Side chain swaps in a minibinder against a HEAT repeat protein

The surface this binder covers is a long run of helices and connecting loops on a HEAT repeat domain-containing protein from Polyangiaceae, with greasy patches set among charged side chains. The 68-residue binder lays its second helix along that surface, while its first helix and the loop between them add further contacts.

Target sequence: MTTEARSETFQRFAQSVAGKRPDDRESVDVEALLALEKEERRAAEQMLIERIAADDWRAPPALALAECRGAVMPMKRALAGDASGRMKVAIALALEKLEAIDKADPIVADVLREGDPDSGLAAVVAAEEMKSPEIRDALAWSCLNHPSRTVRVSAGANLFYMAGLAEDPMAMDFRPIYIDLGEDDPAVRRRAFEQICDIVGMPPEVAG

Starting binder: FDFEEFFKLLKKKYEEIVEELKEERDSKSIDYSERIKNWTDEDIKEFAEFEIELYYLRGVLKHFLYLR

Predicted starting complex, target first:
């Protein structure tokens, strides 16, 4: 095998990205990426751009942190194509950070409404730092309608946090309401949701 | 990402959640505690386990989405 004249730092970065399928527990070596300069930096960024087409949701955050504007069009193409919901969330946040879109909120809201458990939780995490009406409405819809218990409970917690009524979405003062959002009975979830609406000052009709 | 340190924090957090739920169950605030007033210790542990799983999943997702 021919070894390229690559730095030790580049080799550590490349190893962190290696593999046919990303491991959810293994991160891109961002420290190595950001230490690379010139040709090696561009090569590392190109490796990450290639991972976008492979639906590797680790790539968009790293590319945004690296300030890689060359990734903007590949990420936009993935959004229009076959990207998983989790990848769409990662792309939306990355494009927003690169100032290539105005805000990630519409994309994150759409992912919430798709109803996939893994993608939904990623969307809820992204939504923690958002304040727009479309995110609020998608979280409200999720409280009642998302098939995942974890997404329903987390969406409710985000509504309190978004309203400035909790320092932590898991704050003890609101747990009895969160418990009921986790229930299978839609009437129980509806009553809990209406309590949230009364407390945060939101019309329940926003959930549709 | 330091999973060992994260698991230590989660274990401590689990014990805190169990104690908080017991205090909520025993609270003098009748309106707030009515939903959990009749929970057994097993009900409390089950919900604490669910909540700790949420902390775990959210922590991992935050790391990957924001690289923090």
């Amino acid at each position: 095998m021919t070894t390229e004249a690559r730095s030790e730092t580049f080799q550590r970065f490349a190893q962190s990205v290696a593999g046919k399928r990303p491991d959810d527990r293994e991160s891109v070596d961002v420290e190595a990426l950001l230490a690379l300069e010139k040709e090696e930096r561009r090569a590392a960024e190109q490796m990450l751009i290639e991972r976008i087409a492979a639906d590797d949701w680790r790539a968009p955050p790293a590319l945004a942190l690296a300030e890689c504007r060359g990734a903007v069009m590949p990420m936009k193409r993935a959004l229009a194509g076959d990207a998983s919901g989790r990848m769409k969330v990662a792309i939306a946040l990355a494009l927003e950070k690169l100032e290539a879109i105005d805000k990630a909120d519409p994309i994150v809201a759409d992912v919430l409404r798709e109803g996939d458990p893994d993608s939904g939780l990623a969307a809820v995490v992204a939504a923690e730092e958002m304040k727009s009406p479309e995110i609020r409405d998608a979280l409200a819809w999720s409280c009642l309608n998302h098939p995942s218990r974890t997404v329903r409970v987390s969406a409710g917690a985000n509504l309190f946090y978004m309203a400035g009524l909790a320092e932590d979405p898991m704050a003890m003062d609101f747990r009895p309401i969160y418990i009921d959002l986790g229930e299978d009975d839609p009437a129980v979830r509806r009553r809990a949701f209406e309590q949230i609406c009364d407390i945060v000052g939101m019309p329940p009709e926003v959930a549709g | 990402f330091d999973f060992e340190e994260f698991f230590k924090l989660l274990k401590k957090k689990y014990e805190e959640i169990v104690e908080e739920l017991k205090e909520e169950r025993d609270s003098k605030s009748i309106d707030y505690s009515e939903r959990i007033k009749n929970w057994t210790d097993e009900d409390i542990k089950e919900f604490a386990e669910f909540e700790i799983e949420l902390y775990y999943l959210r922590g991992v997702l935050k790391h990957f989405l924001y690289l923090r």

All structures and outcomes here come from computation, not experiment. Each mutant is compared with the parent, meaning the best design up to that point.

The first mutant swaps F to L at position 3, F to K at 50, R to A at 58 and L to M at 67. For binding to the target, this is predicted to be very harmful. No reliable complex emerges, so we can only look at what is given up. In the parent, F50 lies against the target's R149, T150 and V153, while R58 forms a salt bridge with the target's E128 and a hydrogen bond with its N158. Alanine can make neither bond, though any of the swaps could share the blame.

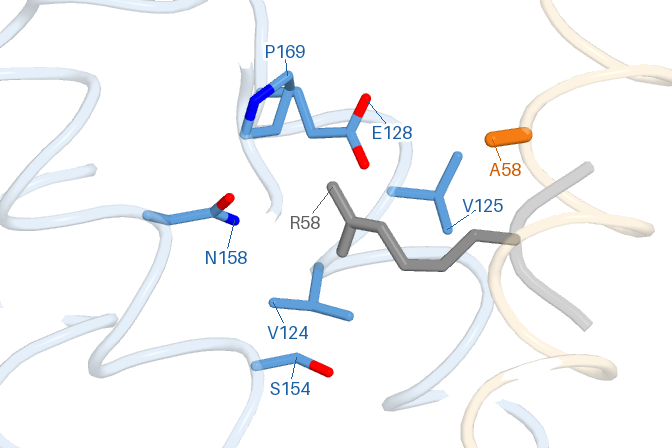
R to A at binder position 58 near target V125, E128 and N158, with the old side chain gray, the new one orange and target residues blue. Here and below, any dashes link polar atoms that lie close in one sampled model; the text counts only contacts that most of the models share.

Next come F to V at position 47 and L to F at 65. The pair compromises predicted affinity. The smaller valine keeps the target's I179 but no longer reaches its R175, and F65 trades away target V125 while staying in the same hydrophobic pocket. Binder W39 also comes off I179, so thinner cover of that patch is a plausible cause.

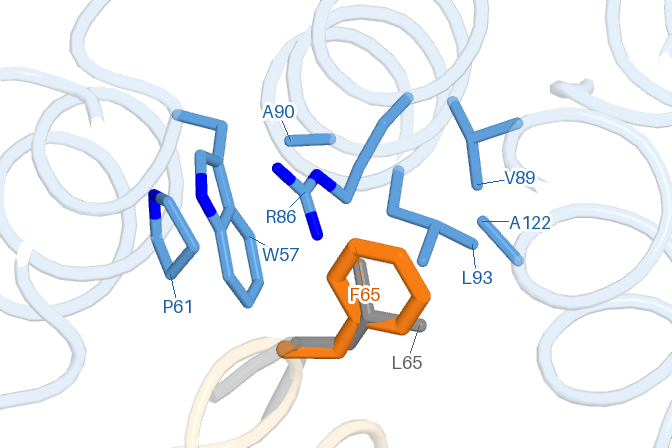
L to F at binder position 65, among target W57, V89, A90, L93 and A122.

With K to R at position 62 and F to L at 64 in place, predicted binding rises. Arginine keeps the salt bridge to the target's E128, and its broad charged tip may suit that carboxylate better. Leucine still touches the target's R25 through S27 and W57, though it lets go of D24 and R58 there. The contacts don't clearly explain the gain. Both swaps go into the parent.

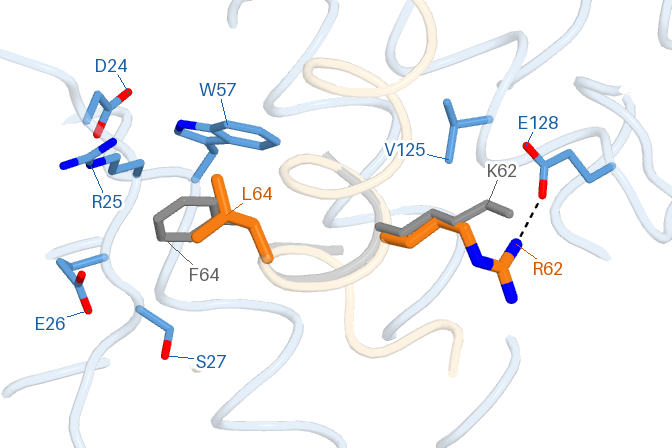
F to L at binder position 64 and K to R at 62, with target R25, S27, W57 and E128.

Carrying R to Y at position 35, W to I at 39 and Y to V at 55, the binder is expected to attach far less firmly. R35 had a salt bridge to the target's D180, W39 rested on its I179, and Y55 both touched its M170 and hydrogen bonded to that backbone. None of the replacements holds on to the target, which probably accounts for the drop.

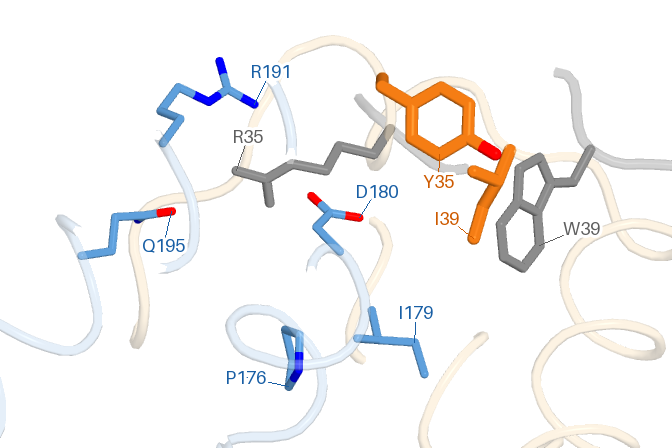
R to Y at binder position 35 and W to I at 39, near target I179 and D180.

Now take Y to K at position 32, L to I at 54 and L to K at 57. What this variant does to modelled binding is improve it. Each residue keeps its target partners: P176 for K32, T150, V153 and M170 for I54, and L121 for K57. Lysine can do this because its stem is greasy. The benefit may be indirect, since binder I36 now reaches target I179 and binder R58 gains a hydrogen bond to the backbone of target S154. This becomes the parent.

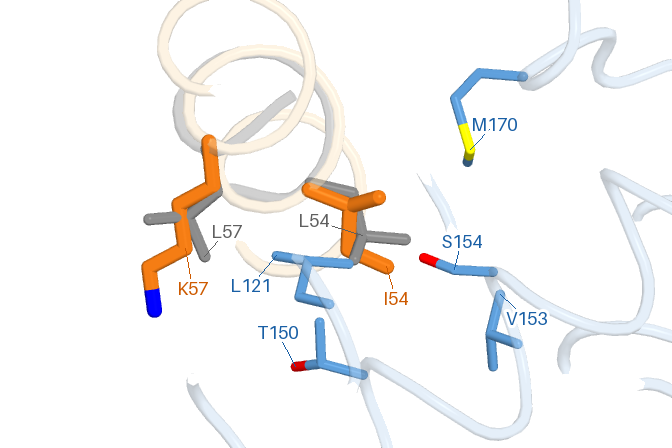
L to I at binder position 54 and L to K at 57, beside target L121, T150, V153 and M170.

The mutant with E to N at position 23, R to S at 35, Y to M at 55 and H to Y at 63 should bind more avidly than the parent. R35 had salt bridges to the target's D180 and E183 but sat close to the like-charged R191. Serine avoids that repulsion and hydrogen bonds to D180, as does the backbone of binder E34. M55 settles against target M170, which the tyrosine was by now only grazing, and binder R62 picks up target D168. Positions 23 and 63 make little or no contact. No single swap can be credited, and all are carried forward.

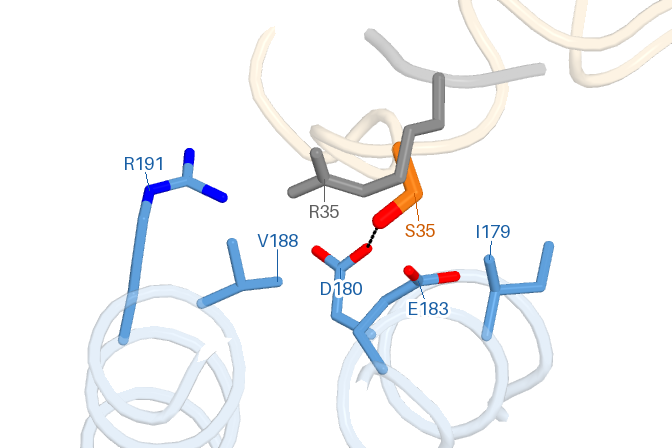
R to S at binder position 35, near target D180, E183 and R191.

Swapping I to K at position 30 and I to L at 36 is computed to be inconsequential for binding. I30 only brushed the target's R191, so there is little to lose, and leucine covers the target's I179 as isoleucine did. The parent stays.

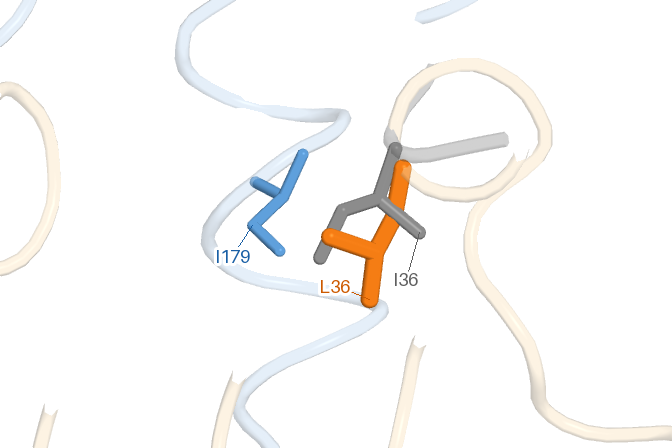
I to L at binder position 36, next to target I179.

The combination of L to E at position 21, I to W at 36 and R to V at 58 severely compromises predicted affinity. E21 gains a salt bridge to the target's R175, but W36 loses its I179 and the binder sits differently. V58 touches only the target's L121 and V125, giving up the arginine's bonds to E128, S154 and N158. Leaving those polar groups without their partner is probably costly.

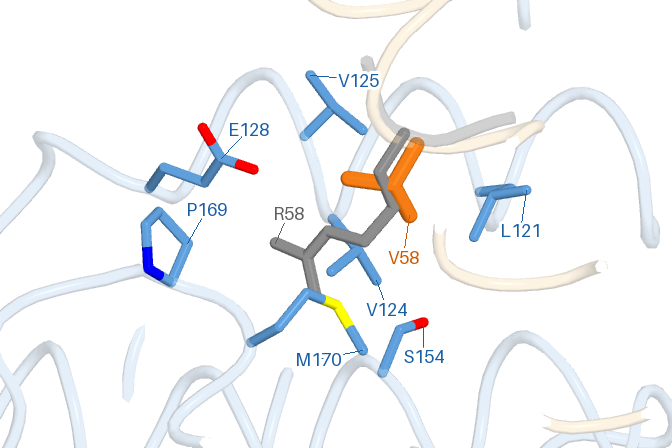
R to V at binder position 58, with target L121, V125, E128 and S154.

With K to D at position 11 and D to Y at 31, modelled binding stays level. Position 11 is off the interface either way. Y31 reaches new ground on the target, at I177, Q195, D198 and I199, but binder S33 and I36 stop packing against target P176 and I179, respectively. The gains and losses may simply cancel, and the swaps are not kept.

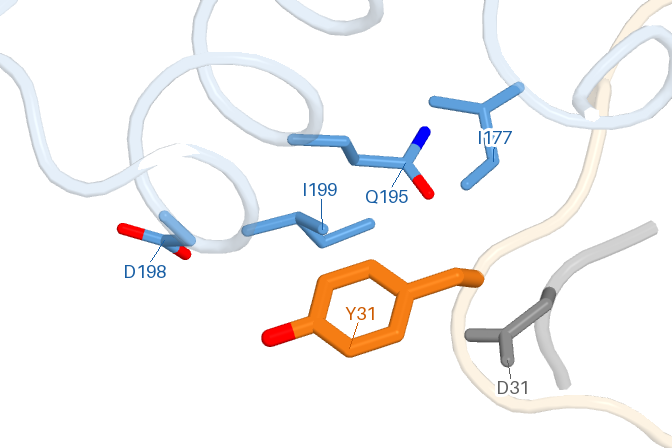
D to Y at binder position 31, with target I177, Q195, D198 and I199.

Given E to K at position 34 and F to P at 47, the binder is predicted to attach less firmly. The charge reversal exchanges a salt bridge with the target's R191 for one with its D180, and neighboring binder S33 loses its hold. Proline gives up the ring's contact with target I179 and is likely to strain the helix as well.

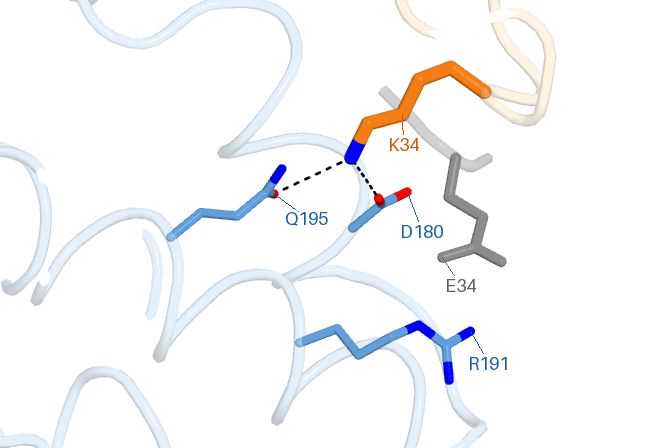
E to K at binder position 34, near target D180 and R191.

Another variant has Y to L at position 14, E to A at 24 and Y to T at 66, and it does essentially nothing to predicted binding. Position 14 is away from the target, and alanine still touches the target's P176. T66 loses the tyrosine's contact with target L93 and its hydrogen bond to the A126 backbone, so these seem dispensable or are made up elsewhere. The parent is unchanged.

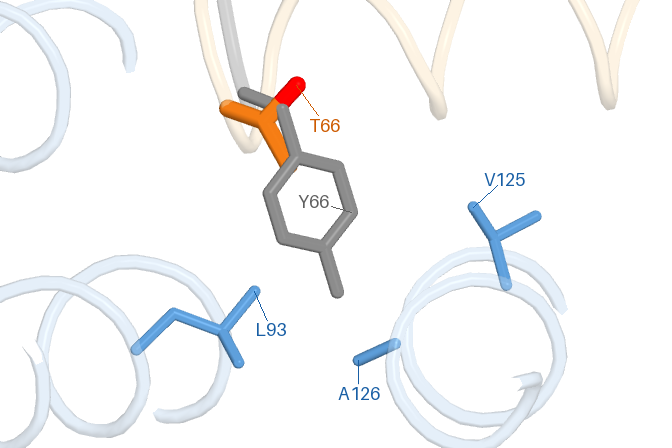
Y to T at binder position 66, near target L93 and A126.

The mutant with L to D at position 21 and E to Y at 34 should bind much less avidly than the parent. L21 lay along the target's R175, and the short, charged aspartate loses that contact. Y34 still touches target R191 but cannot form a salt bridge, and the backbone hydrogen bond to target D180 goes too. The binder moves on the surface and its E20 parts from R175, suggesting that these contacts help seat it.

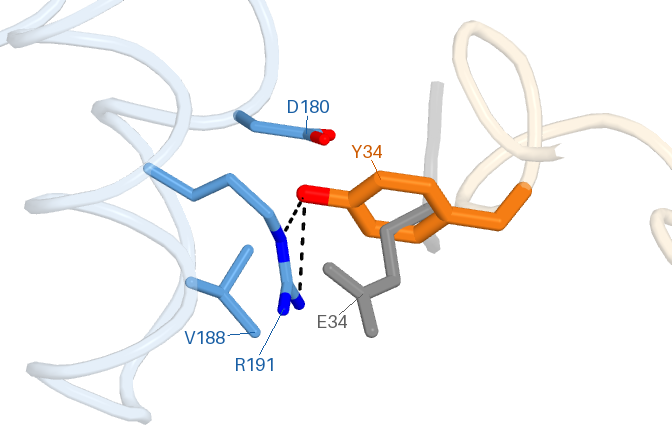
E to Y at binder position 34, with target D180, V188 and R191.

For binding, the set of I to L at position 54, Y to K at 56, R to M at 62 and L to Y at 64 is predicted to be harmful. Methionine keeps the target's V125 but, being uncharged, forfeits the salt bridges to its E128 and D168, which looks like the clearest loss. L54 and Y64 partly or wholly change partners, and position 56 had hardly any contact to begin with.

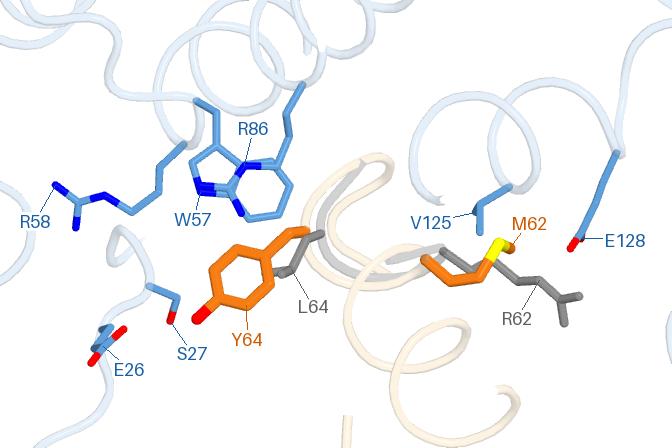
L to Y at binder position 64 and R to M at 62, with target S27, W57, V125 and E128.

Changing L to G at position 21, E to K at 34, F to H at 50 and L to V at 65 sharply compromises computed affinity. The binder cannot be placed with any certainty, so the new contacts are unknown. In the parent, L65 fills the pocket formed by the target's V89, A90, L93, A122 and V125, and valine may be too short for it. The other swaps disturb the partners of target R175, R191 and R149, so the damage could be spread widely.

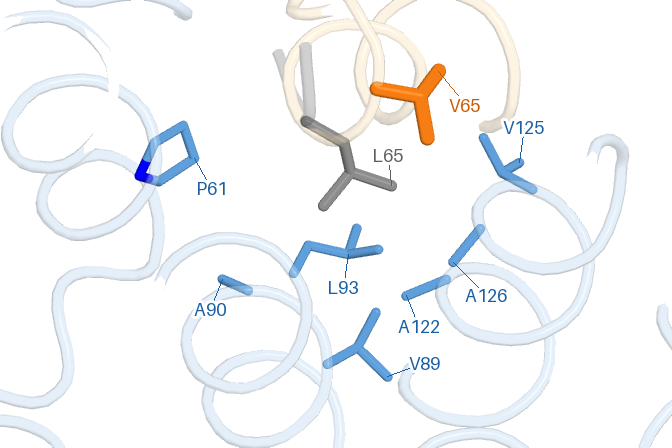
L to V at binder position 65, among target V89, A90, L93, A122 and V125.

With D to N at position 31, S to R at 35, W to L at 39 and Y to F at 66, predicted binding holds steady. N31 makes no lasting contact, L39 only skims the target's I179, and F66 moves over to its V30 and P61. The restored arginine bridges to target D180 and E183 and also touches I179, perhaps making up for the smaller residue at 39. The parent is retained.

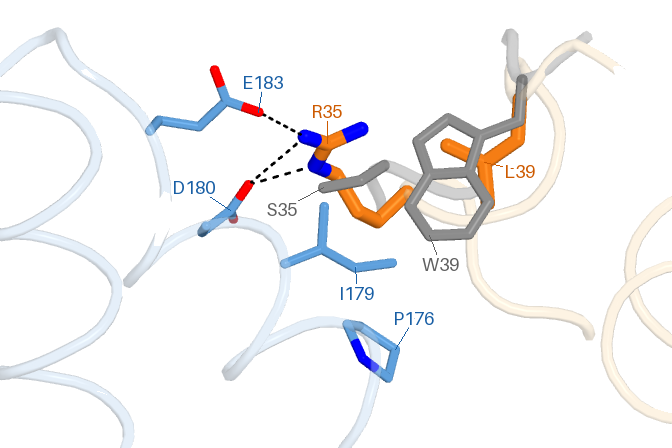
S to R at binder position 35 and W to L at 39, near target I179, D180 and E183, with the old binder laid onto the new pose.

Carrying E to R at position 20, E to R at 34, F to M at 50 and L to K at 64, the binder is expected to attach far more weakly. R20 and R34 find the target's D173 and D180, but the salt bridges to its R175 and R191 are gone, and R20 sits near R175's like charge. M50 keeps only target R149, uncovering T150 and V153. K64 adds hydrogen bonds to the target backbone at D24 and E26, apparently not enough to compensate.

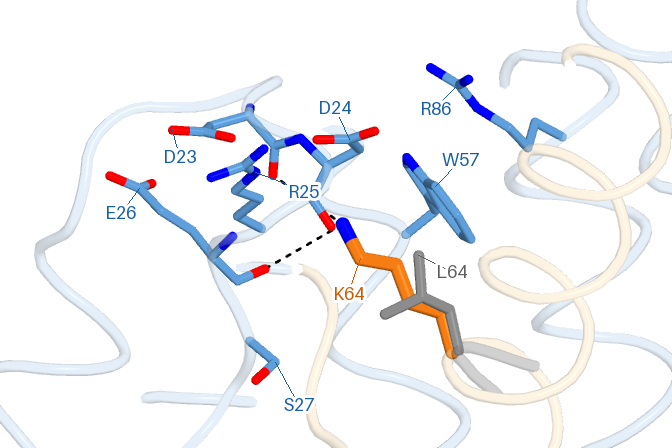
L to K at binder position 64, with target D24, E26 and W57.

What I to R at position 17, E to K at 20, R to L at 58 and G to S at 59 do to modelled binding is reduce it greatly. R17 puts a positive charge beside the target's R175 just as K20 abandons the salt bridge there. L58, like valine earlier, touches target L121 and V125 but has no polar tip for E128 or N158. Both changes plausibly hurt, while S59 makes no contact.

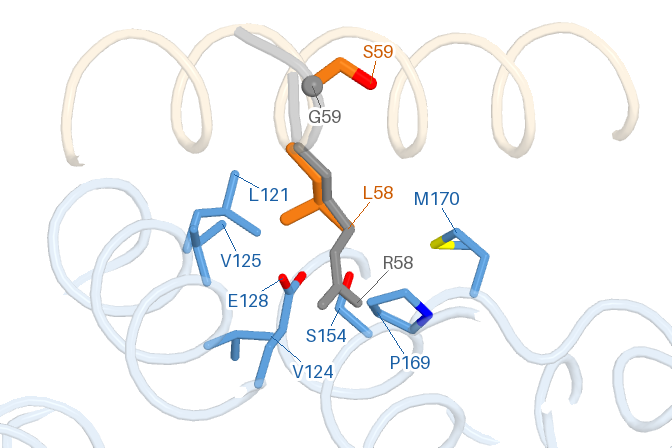
R to L at binder position 58 and G to S at 59, near target L121, V125 and E128.

The mutant with S to V at position 35 and L to F at 65 should bind about as well as the parent. Valine drops the hydrogen bonds to target D180 but stays against E183. F65 again occupies the hydrophobic pocket, reaching target W57 in place of V125. This hints that the earlier loss with F65 owed more to the valine at 47, though the parent was different then. Neither swap is kept.

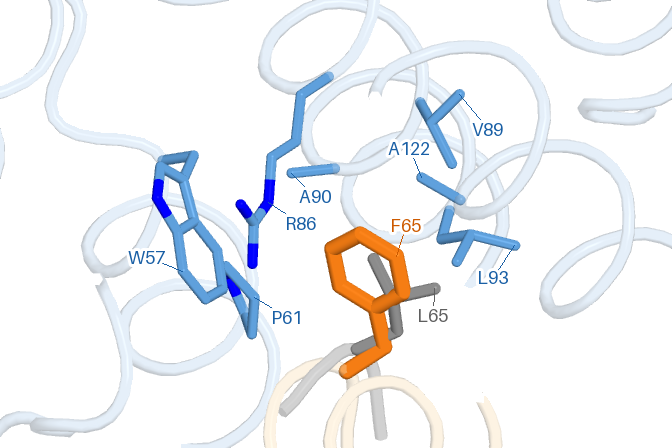
L to F at binder position 65, with target W57, V89, L93 and A122.

The best design overall combines N23, K32, S35, I54, M55, K57, R62, Y63 and L64. It is predicted to bind far better than the start, with a confidently modelled interface.

Final binder: FDFEEFFKLLKKKYEEIVEELKNERDSKSIDKSESIKNWTDEDIKEFAEFEIEIMYKRGVLRYLLYLR

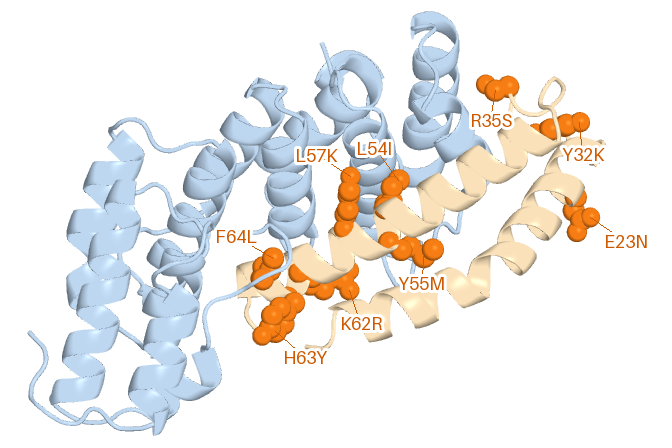
The whole final complex, with the target pale blue, the binder pale orange and side chains that differ from the start as orange spheres.

So what does this target want? Since the swaps came in groups, the answer rests on recurring patterns. The predictions favor arginine at binder position 58, bonded to the target's E128, S154 and N158, with another at 62 for its E128 and D168. They favor phenylalanine at 50 over target T150 and V153, and at 47 over I179. Toward the helix's end, they favor hydrophobic side chains: the unchanged leucine at 61, leucine at 64 against target W57, and leucine or phenylalanine at 65 in the pocket by target V89 and L93. The target's R175 and R191 appear best met by glutamates at 20 and 34, with leucine at 21 alongside R175.

Binder positions 11, 14, 24, 30, 31 and 66 look forgiving, and 35 accepts serine, valine or arginine. The predictions argue against replacing the arginine at 58 with a nonpolar residue, removing the rings of F47 or F50, making position 21 acidic or tiny, and putting positive charge at 20 or 34, where the target has arginines of its own.